# Changing a nanobody against a TonB C-terminal domain protein

The target is a TonB C-terminal domain-containing protein from Betaproteobacteria, and the binder is a 122-residue nanobody.

Target sequence: MGSPGGSVITESSASGETVDGLRGYRLAIATQARRFKRYPAQAMASGWAGSAEIRIEIDSEGRPRATTVARSSGHESLDRAALTMIEAGALRARLPESLRGKAFAVVLPVVFNLDDE

Starting nanobody: QVQLQESGGGLVQAGGSLRLSCAASGTIRNILGTGWYRQAPGKERELVAGITSGGSTDYADSVKGRFTISRDNAKNTVYLQMNSLKPEDTAVYYCAVVKTDSRRGMRLVVYWGQGTQVTVSS

This is the structural model for those sequences.
Amino acid sequence: MGSPGGSVITESSASGETVDGLRGYRLAIATQARRFKRYPAQAMASGWAGSAEIRIEIDSEGRPRATTVARSSGHESLDRAALTMIEAGALRARLPESLRGKAFAVVLPVVFNLDDE
Amino acid sequence: QVQLQESGGGLVQAGGSLRLSCAASGTIRNILGTGWYRQAPGKERELVAGITSGGSTDYADSVKGRFTISRDNAKNTVYLQMNSLKPEDTAVYYCAVVKTDSRRGMRLVVYWGQGTQVTVSS
């Protein structure tokens, strides 16, 4: 017999103060993640660029638990760099009060652009 | 799955030292890094120190020069040497391990220990 579906709060499923909390937390992760962004040298040399979407799941105790590629950039090396970057940011970001006690997920884009050197 | 056991916490006077240990067991392949975190009453959890599988280290500004993270691969254990302890270092200290659980490296999972109390009296 299947267990009840695990409901994870997302920006599209939330309302009110919780939506504001999710948006704030996404910004907090992005802010912390910036210093961990690394353009893979082989990807840069090969002219590879693109955008990945990274999903991070946070448990009801406010702890990051899992980070996955929700949408690939088209290049595995860029996707792995994005995963590592977002995980590092999520482990450092402050949890908004409105999200305490809730299991939730957020999705963040990571853009690799050769013009940004 | 990975199981983490912290040890080495306790009560110490300001200026003293403690050494925390985080021993990992279970499915310990493909670990990308290990970190020490702390949470004081009424405060958010914060990163204290981290070490990657390649040996690179990172420290919070508040502990640089006083704390040292190191790894013993033979024992699958990461240590946090805490010197010159201050009352502000009082917290529960947690270890966390980041590993990939996919052949392509497309998923990262974090395992958390139960924590060890450090109390620094003035």

Numbering runs sequentially along each chain rather than by an antibody scheme. All structures and effects on binding are computed, and none has been tested by experiment.

The site combines the target's strand from Arg65 to Val69, the loop before it, and a helical surface from Glu76 to Arg92. The nanobody's CDR3 loop pairs with the strand through backbone hydrogen bonds and lays side chains against the helical surface. Framework residues meet the target around Arg63 and Leu91, and CDR2 reaches its Arg92. Each step makes a change to the parent sequence, the best design so far.

## Step 1: Met106Phe

Met106Phe pushes predicted binding downward. In CDR3, Met106 packs against target Glu76 and Asp79 and forms a backbone hydrogen bond with Val69. Phenylalanine keeps that bond but shifts its packing to Arg80 and Leu83, suggesting that a rigid ring cannot follow methionine's path. A new salt bridge from nanobody Glu44 to target Arg94 does not compensate.

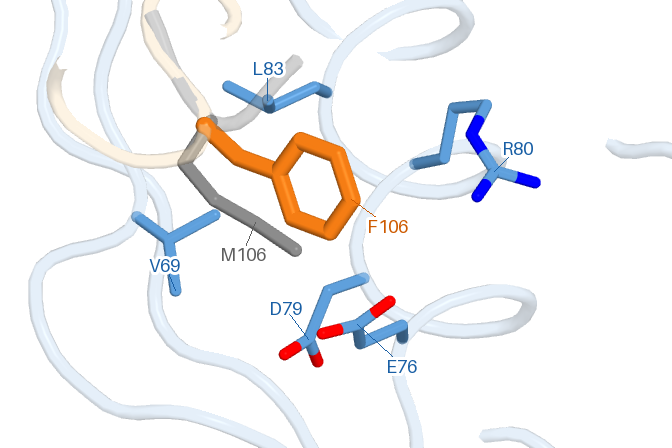
Met106Phe near target Glu76, Asp79, Arg80 and Leu83, with the old side chain gray, the new one orange and target residues blue. Here and below, any dashes link polar atoms that lie close in one sampled model; the discussion ignores those that don't recur across predictions.

## Step 2: Met106Glu

With the parent sequence as the baseline, Met106Glu sharply lowers predicted affinity. The variant has no reliable modeled pose. A plausible cause is repulsion, since a negative charge replaces a neutral side chain beside the target's acidic Glu76 and Asp79.

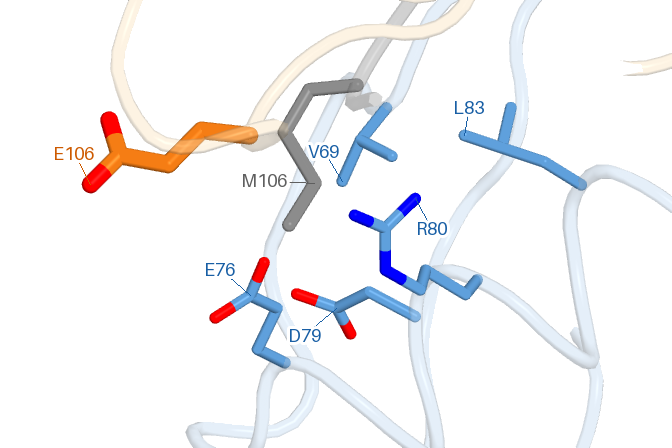
Met106Glu with target Val69, Glu76, Asp79, Arg80 and Leu83.

## Step 3: Val109Tyr

Under Val109Tyr, predicted binding stays about where it was. CDR3's Val109 only grazes target Arg65 and Ala66. Tyrosine packs against Ala66, and nanobody Val110 gains contact with target Glu87, but the added packing brings no evident benefit. The parent sequence is retained.

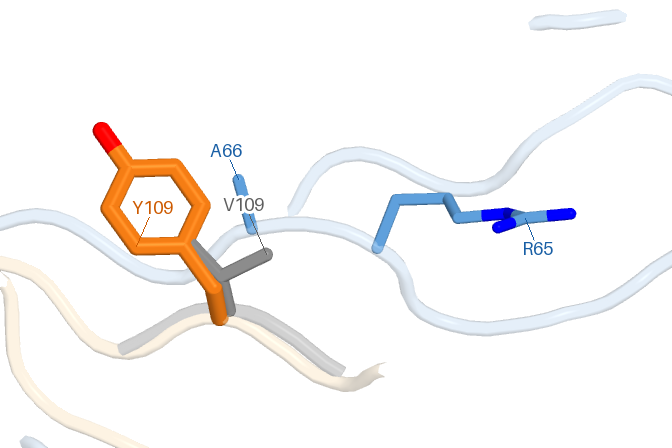
Val109Tyr beside target Arg65 and Ala66.

## Step 4: Leu108Ile

Leu108Ile leaves predicted binding essentially level. Both CDR3 residues hydrogen-bond through the backbone to target Thr67 and pack against Leu83 and Glu87, while nanobody Met106 now also reaches target Arg80. Either aliphatic shape appears to fit, and leucine stays.

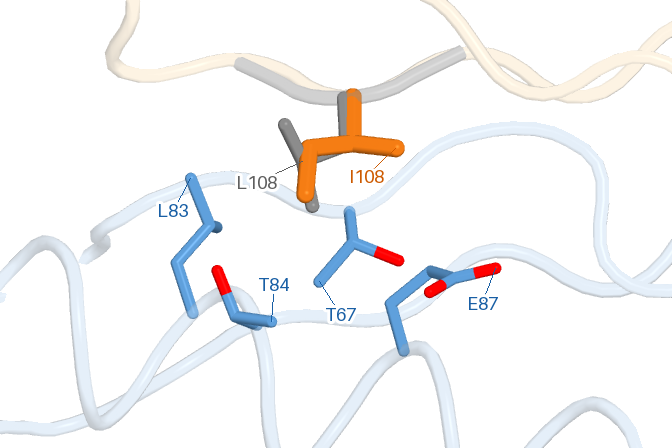
Leu108Ile with target Thr67, Leu83, Thr84 and Glu87.

## Step 5: Met106Gly

Measured against the parent sequence, the computed affinity of Met106Gly is far lower. No dependable pose emerges. Glycine removes the side chain that rests on target Glu76 and Asp79, and its flexibility may also loosen the backbone pairing with Val69.

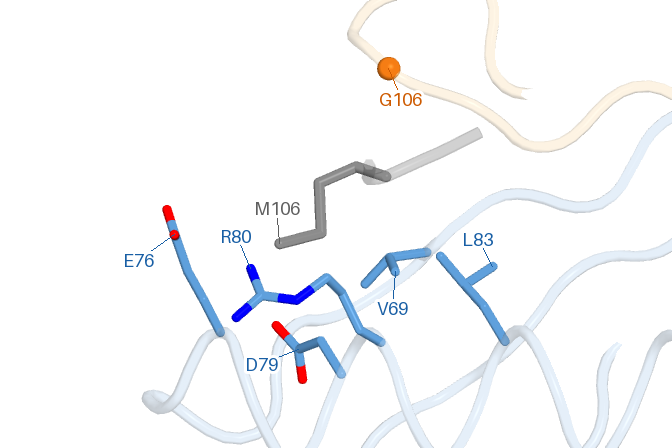
Met106Gly laid onto the parent's pose, near target Val69, Glu76 and Asp79.

## Step 6: Val110Pro

With Val110Pro, predicted binding goes down. CDR3's Val110 packs on target Pro64 and forms a backbone hydrogen bond with Arg65. Proline, which has no amide hydrogen, keeps the packing but loses the bond. Nanobody Trp112 also loses its hydrogen bond to the target's Pro64 backbone. These losses probably outweigh a new contact between nanobody Met106 and target Arg80.

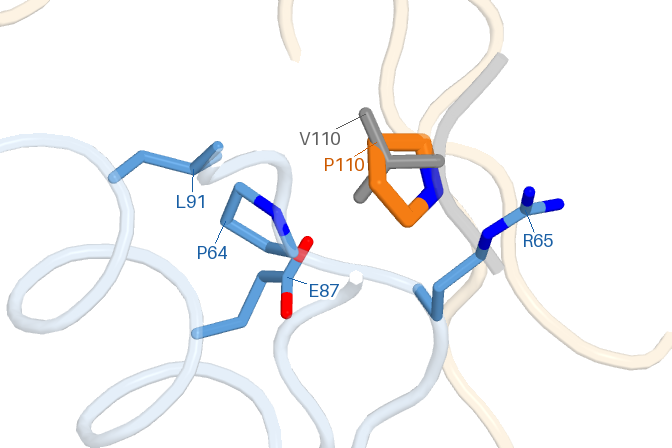
Val110Pro with target Pro64, Arg65, Glu87 and Leu91.

## Step 7: Val110Gln

Val110Gln moves expected binding downward. Glutamine still touches target Pro64, extends to Glu87 and Leu91, and hydrogen-bonds to Glu87. As with proline, however, the backbone bond to Arg65 disappears. Strand pairing, which valine's branched shape favors, seems to matter more here than extra side-chain contacts.

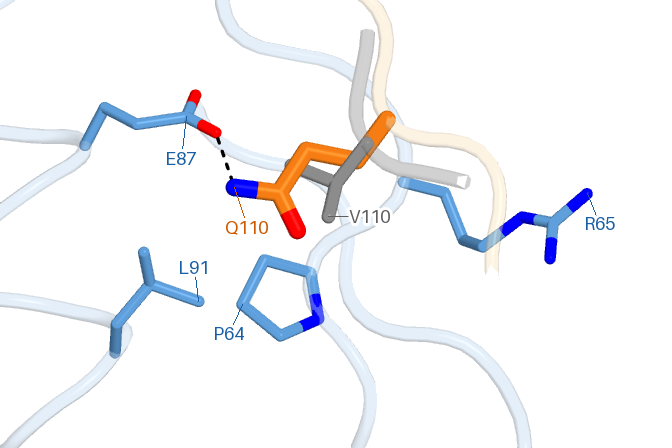
Val110Gln among target Pro64, Arg65, Glu87 and Leu91.

## Step 8: Met106His

Relative to the parent sequence, Met106His greatly lowers predicted affinity. Its placement on the target is uncertain, so new contacts cannot be assigned. A rigid, polar ring is probably a poor substitute for the flexible, nonpolar chain lying against target Glu76 and Asp79.

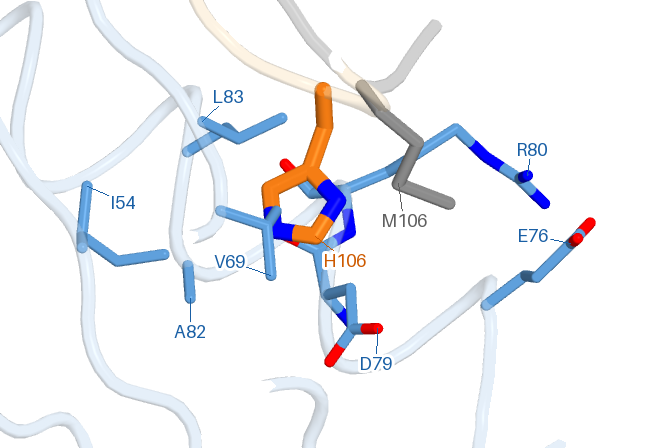
Met106His laid onto the parent's pose, among target residues including Ile54, Val69, Glu76, Asp79 and Leu83.

## Step 9: Arg107Asn

When Arg107Asn is introduced, predicted binding falls steeply. CDR3's Arg107 packs on target Thr68, between nanobody residues that pair with the target strand. The asparagine variant has no trustworthy pose, which hints that arginine contributes more than its modest contact suggests.

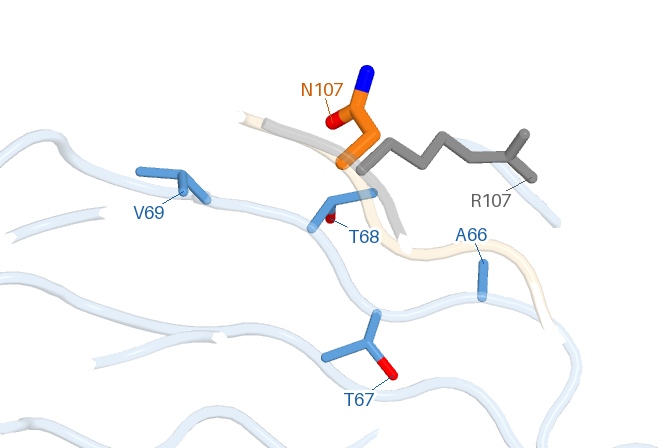
Arg107Asn beside the target strand from Ala66 to Val69.

## Step 10: Arg107Ala

Arg107Ala drives predicted binding far down. Alanine still packs on target Thr68, and nanobody Met106 gains contact with target Arg80, so the contacts do not explain the loss. Both replacements at 107 remove length and positive charge, and either property could matter.

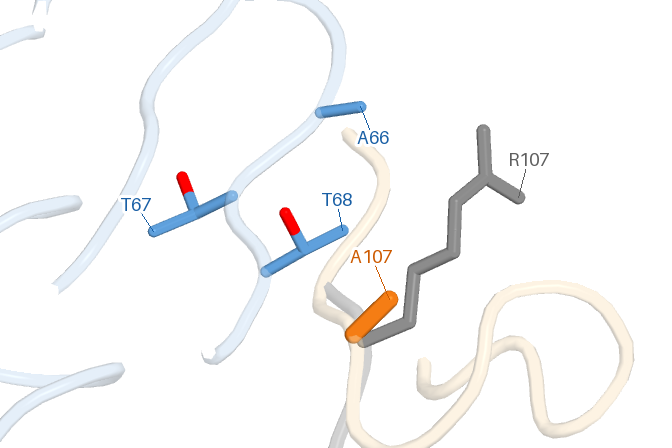
Arg107Ala with target Ala66, Thr67 and Thr68.

## Step 11: Arg104Asn

Against the parent sequence, Arg104Asn keeps predicted affinity near baseline. This CDR3 arginine only brushes target Glu76 and Arg80, and asparagine only brushes Arg80. Its charge seems dispensable at the edge of the site, but with no gain, Arg104 remains.

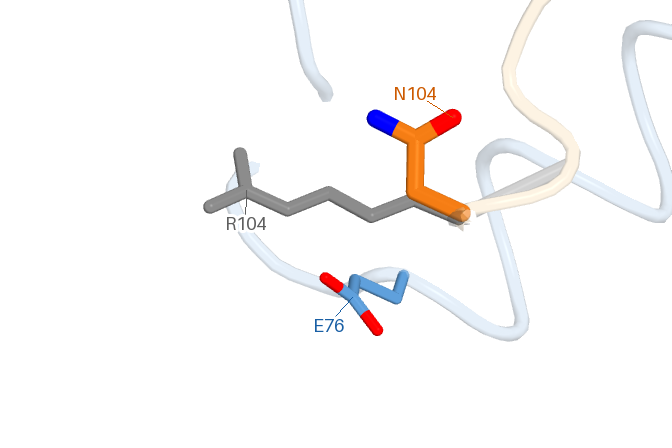
Arg104Asn near target Glu76.

## Step 12: Asp58Gly

With Asp58Gly, expected binding drops a long way. Asp58 in CDR2 forms a salt bridge with target Arg92. Glycine cannot do so, and the variant finds no convincing pose. The charge pair likely anchors this side of the interface, although glycine may also destabilize the nanobody locally.

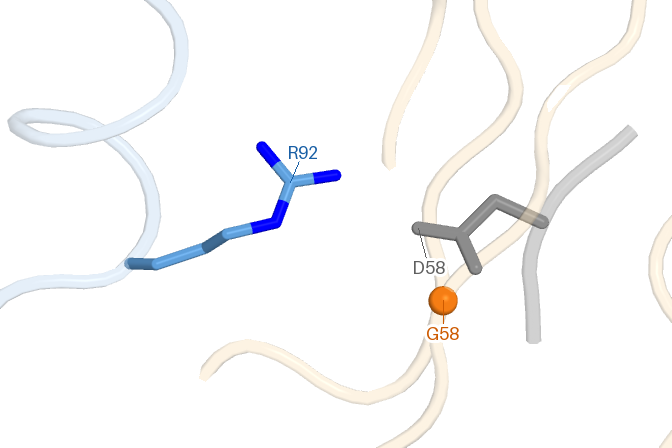
Asp58Gly opposite target Arg92.

## Step 13: Val109Asn

Val109Asn pushes predicted binding upward and is carried into the parent sequence. Like valine, asparagine makes only glancing contact with target Arg65 and Ala66. Elsewhere, the nanobody's framework Glu44 gains packing and a salt bridge with target Arg94. That may help, although the same bridge accompanies the weaker prediction in step 1, and the local contacts offer no explanation.

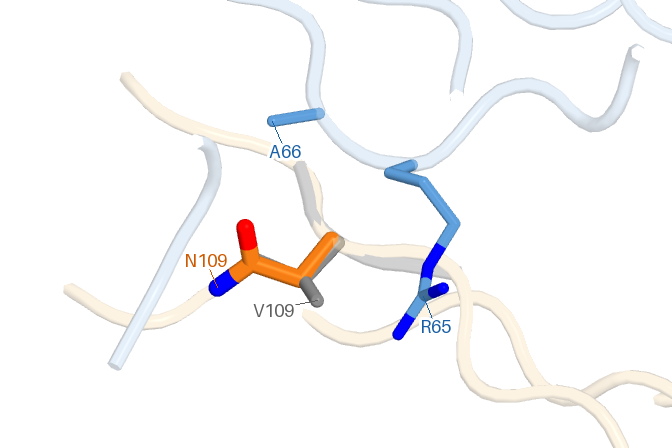
Val109Asn beside target Arg65 and Ala66.

## Step 14: Gly105Pro

Compared with the parent sequence, now carrying Asn109, Gly105Pro raises predicted affinity and is kept. Glycine lightly touches target Arg80 and Leu83, and proline only Leu83, while nanobody Trp112 gains packing on target Arg65. Proline restricts backbone rotation, so it may hold CDR3 in a shape suited to the site.

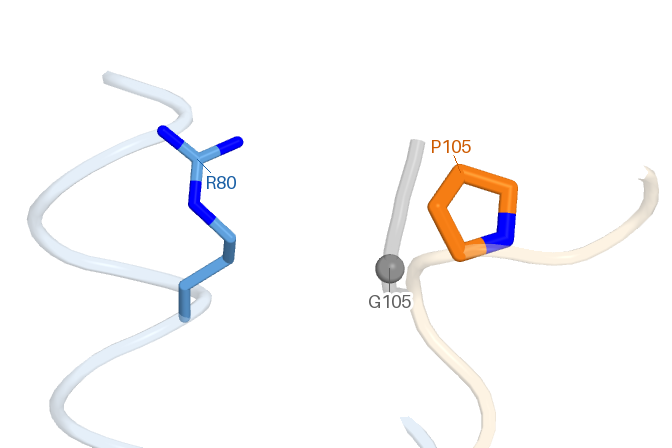
Gly105Pro near target Arg80.

## Step 15: Thr100Ile

With Thr100Ile, predicted binding goes up, and isoleucine joins the parent sequence. Neither residue at this CDR3 position makes persistent contact with the target. Any benefit is presumably indirect, perhaps from better nonpolar packing within the nanobody.

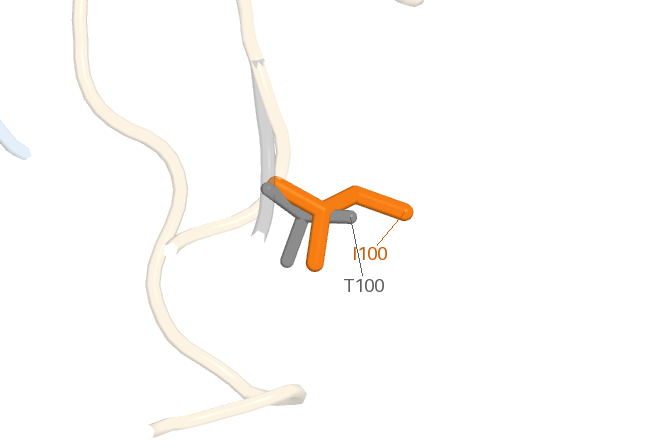
Thr100Ile, with no target residue close enough to be drawn.

## Step 16: Met106Val

Met106Val sends predicted binding sharply downward. In the current parent sequence, methionine packs against target Val69, Glu76, Asp79, Arg80 and Leu83. The shorter valine retains only Arg80 and Leu83. Together with the earlier replacements, this suggests that nonpolar character is insufficient without methionine's reach and flexibility.

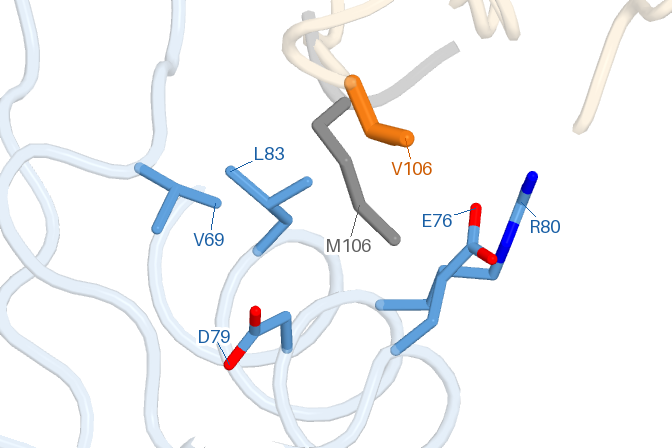
Met106Val with target Val69, Glu76, Asp79, Arg80 and Leu83.

## Step 17: Leu32Ile

With the parent sequence as the baseline, Leu32Ile leaves computed affinity about the same. Leu32 in CDR1 just skims target Thr84, and isoleucine makes no lasting contact. So marginal a touch apparently contributes little, and leucine is retained.

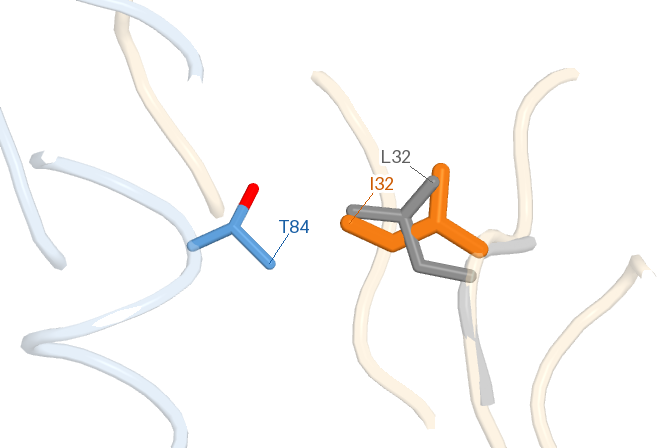
Leu32Ile near target Thr84.

## Step 18: Gly33Trp

Under Gly33Trp, predicted binding rises, and the change is kept. Gly33 in CDR1 has no stable target contact, whereas tryptophan packs on target Leu91. Nanobody Val98 now packs on that leucine too, and Tyr37 hydrogen-bonds to its backbone, although Met106 loses contact with target Leu83. The large ring probably helps enclose a nonpolar side chain that glycine leaves partly uncovered.

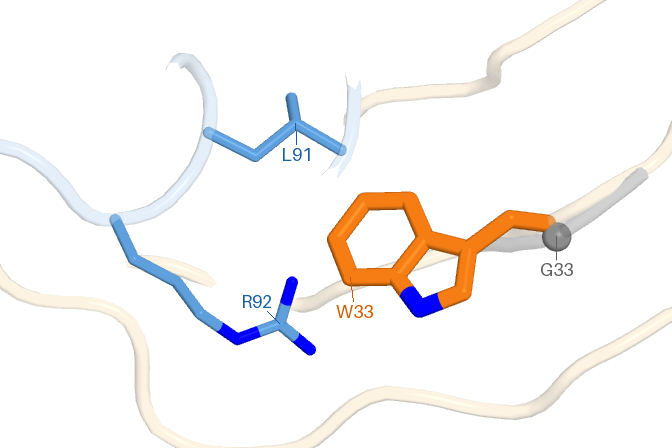
Gly33Trp with target Leu91 and Arg92.

## Gly33Trp/Thr100Ile/Gly105Pro/Val109Asn

The best design overall combines these changes. It is predicted to bind far better than the starting nanobody, and its interface is modeled with confidence.

Final nanobody: QVQLQESGGGLVQAGGSLRLSCAASGTIRNILWTGWYRQAPGKERELVAGITSGGSTDYADSVKGRFTISRDNAKNTVYLQMNSLKPEDTAVYYCAVVKIDSRRPMRLNVYWGQGTQVTVSS

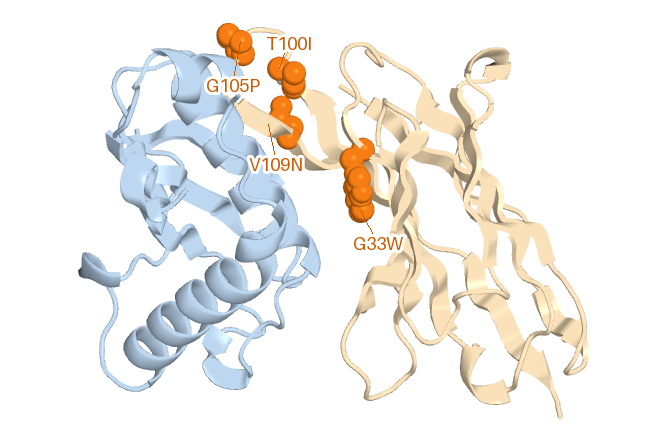
The final complex, with the target pale blue, the nanobody pale orange and side chains that differ from the start shown as orange spheres.

## What the target asks of a binder

The predictions favor a CDR3 that pairs with the target strand, with nanobody Leu108 bonded to the backbone of target Thr67 and Val110 to that of Arg65. Position 106 favors the long, flexible, neutral methionine, 107 arginine, 108 either leucine or isoleucine, and 110 valine. Asn109, Pro105 and Ile100 appear to help largely indirectly, although Pro105's backbone hydrogen-bonds to target Arg80 in the final model.

Beyond the strand, the models favor covering target Leu91 with the nanobody's aromatic Trp33 and Tyr37 and aliphatic Val98, while framework Trp112 rests on target Arg63. Acidic side chains meet the target's arginines: Asp58 pairs with Arg92 and, in the final model, Arg35, while Glu44 pairs with Arg94.

The predictions disfavor short, ring-bearing or acidic residues at nanobody position 106, small neutral residues at 107, changes at 110 that break strand pairing, and removal of the carboxylate at 58. Added contacts alone are a poor guide, particularly when they displace a backbone hydrogen bond.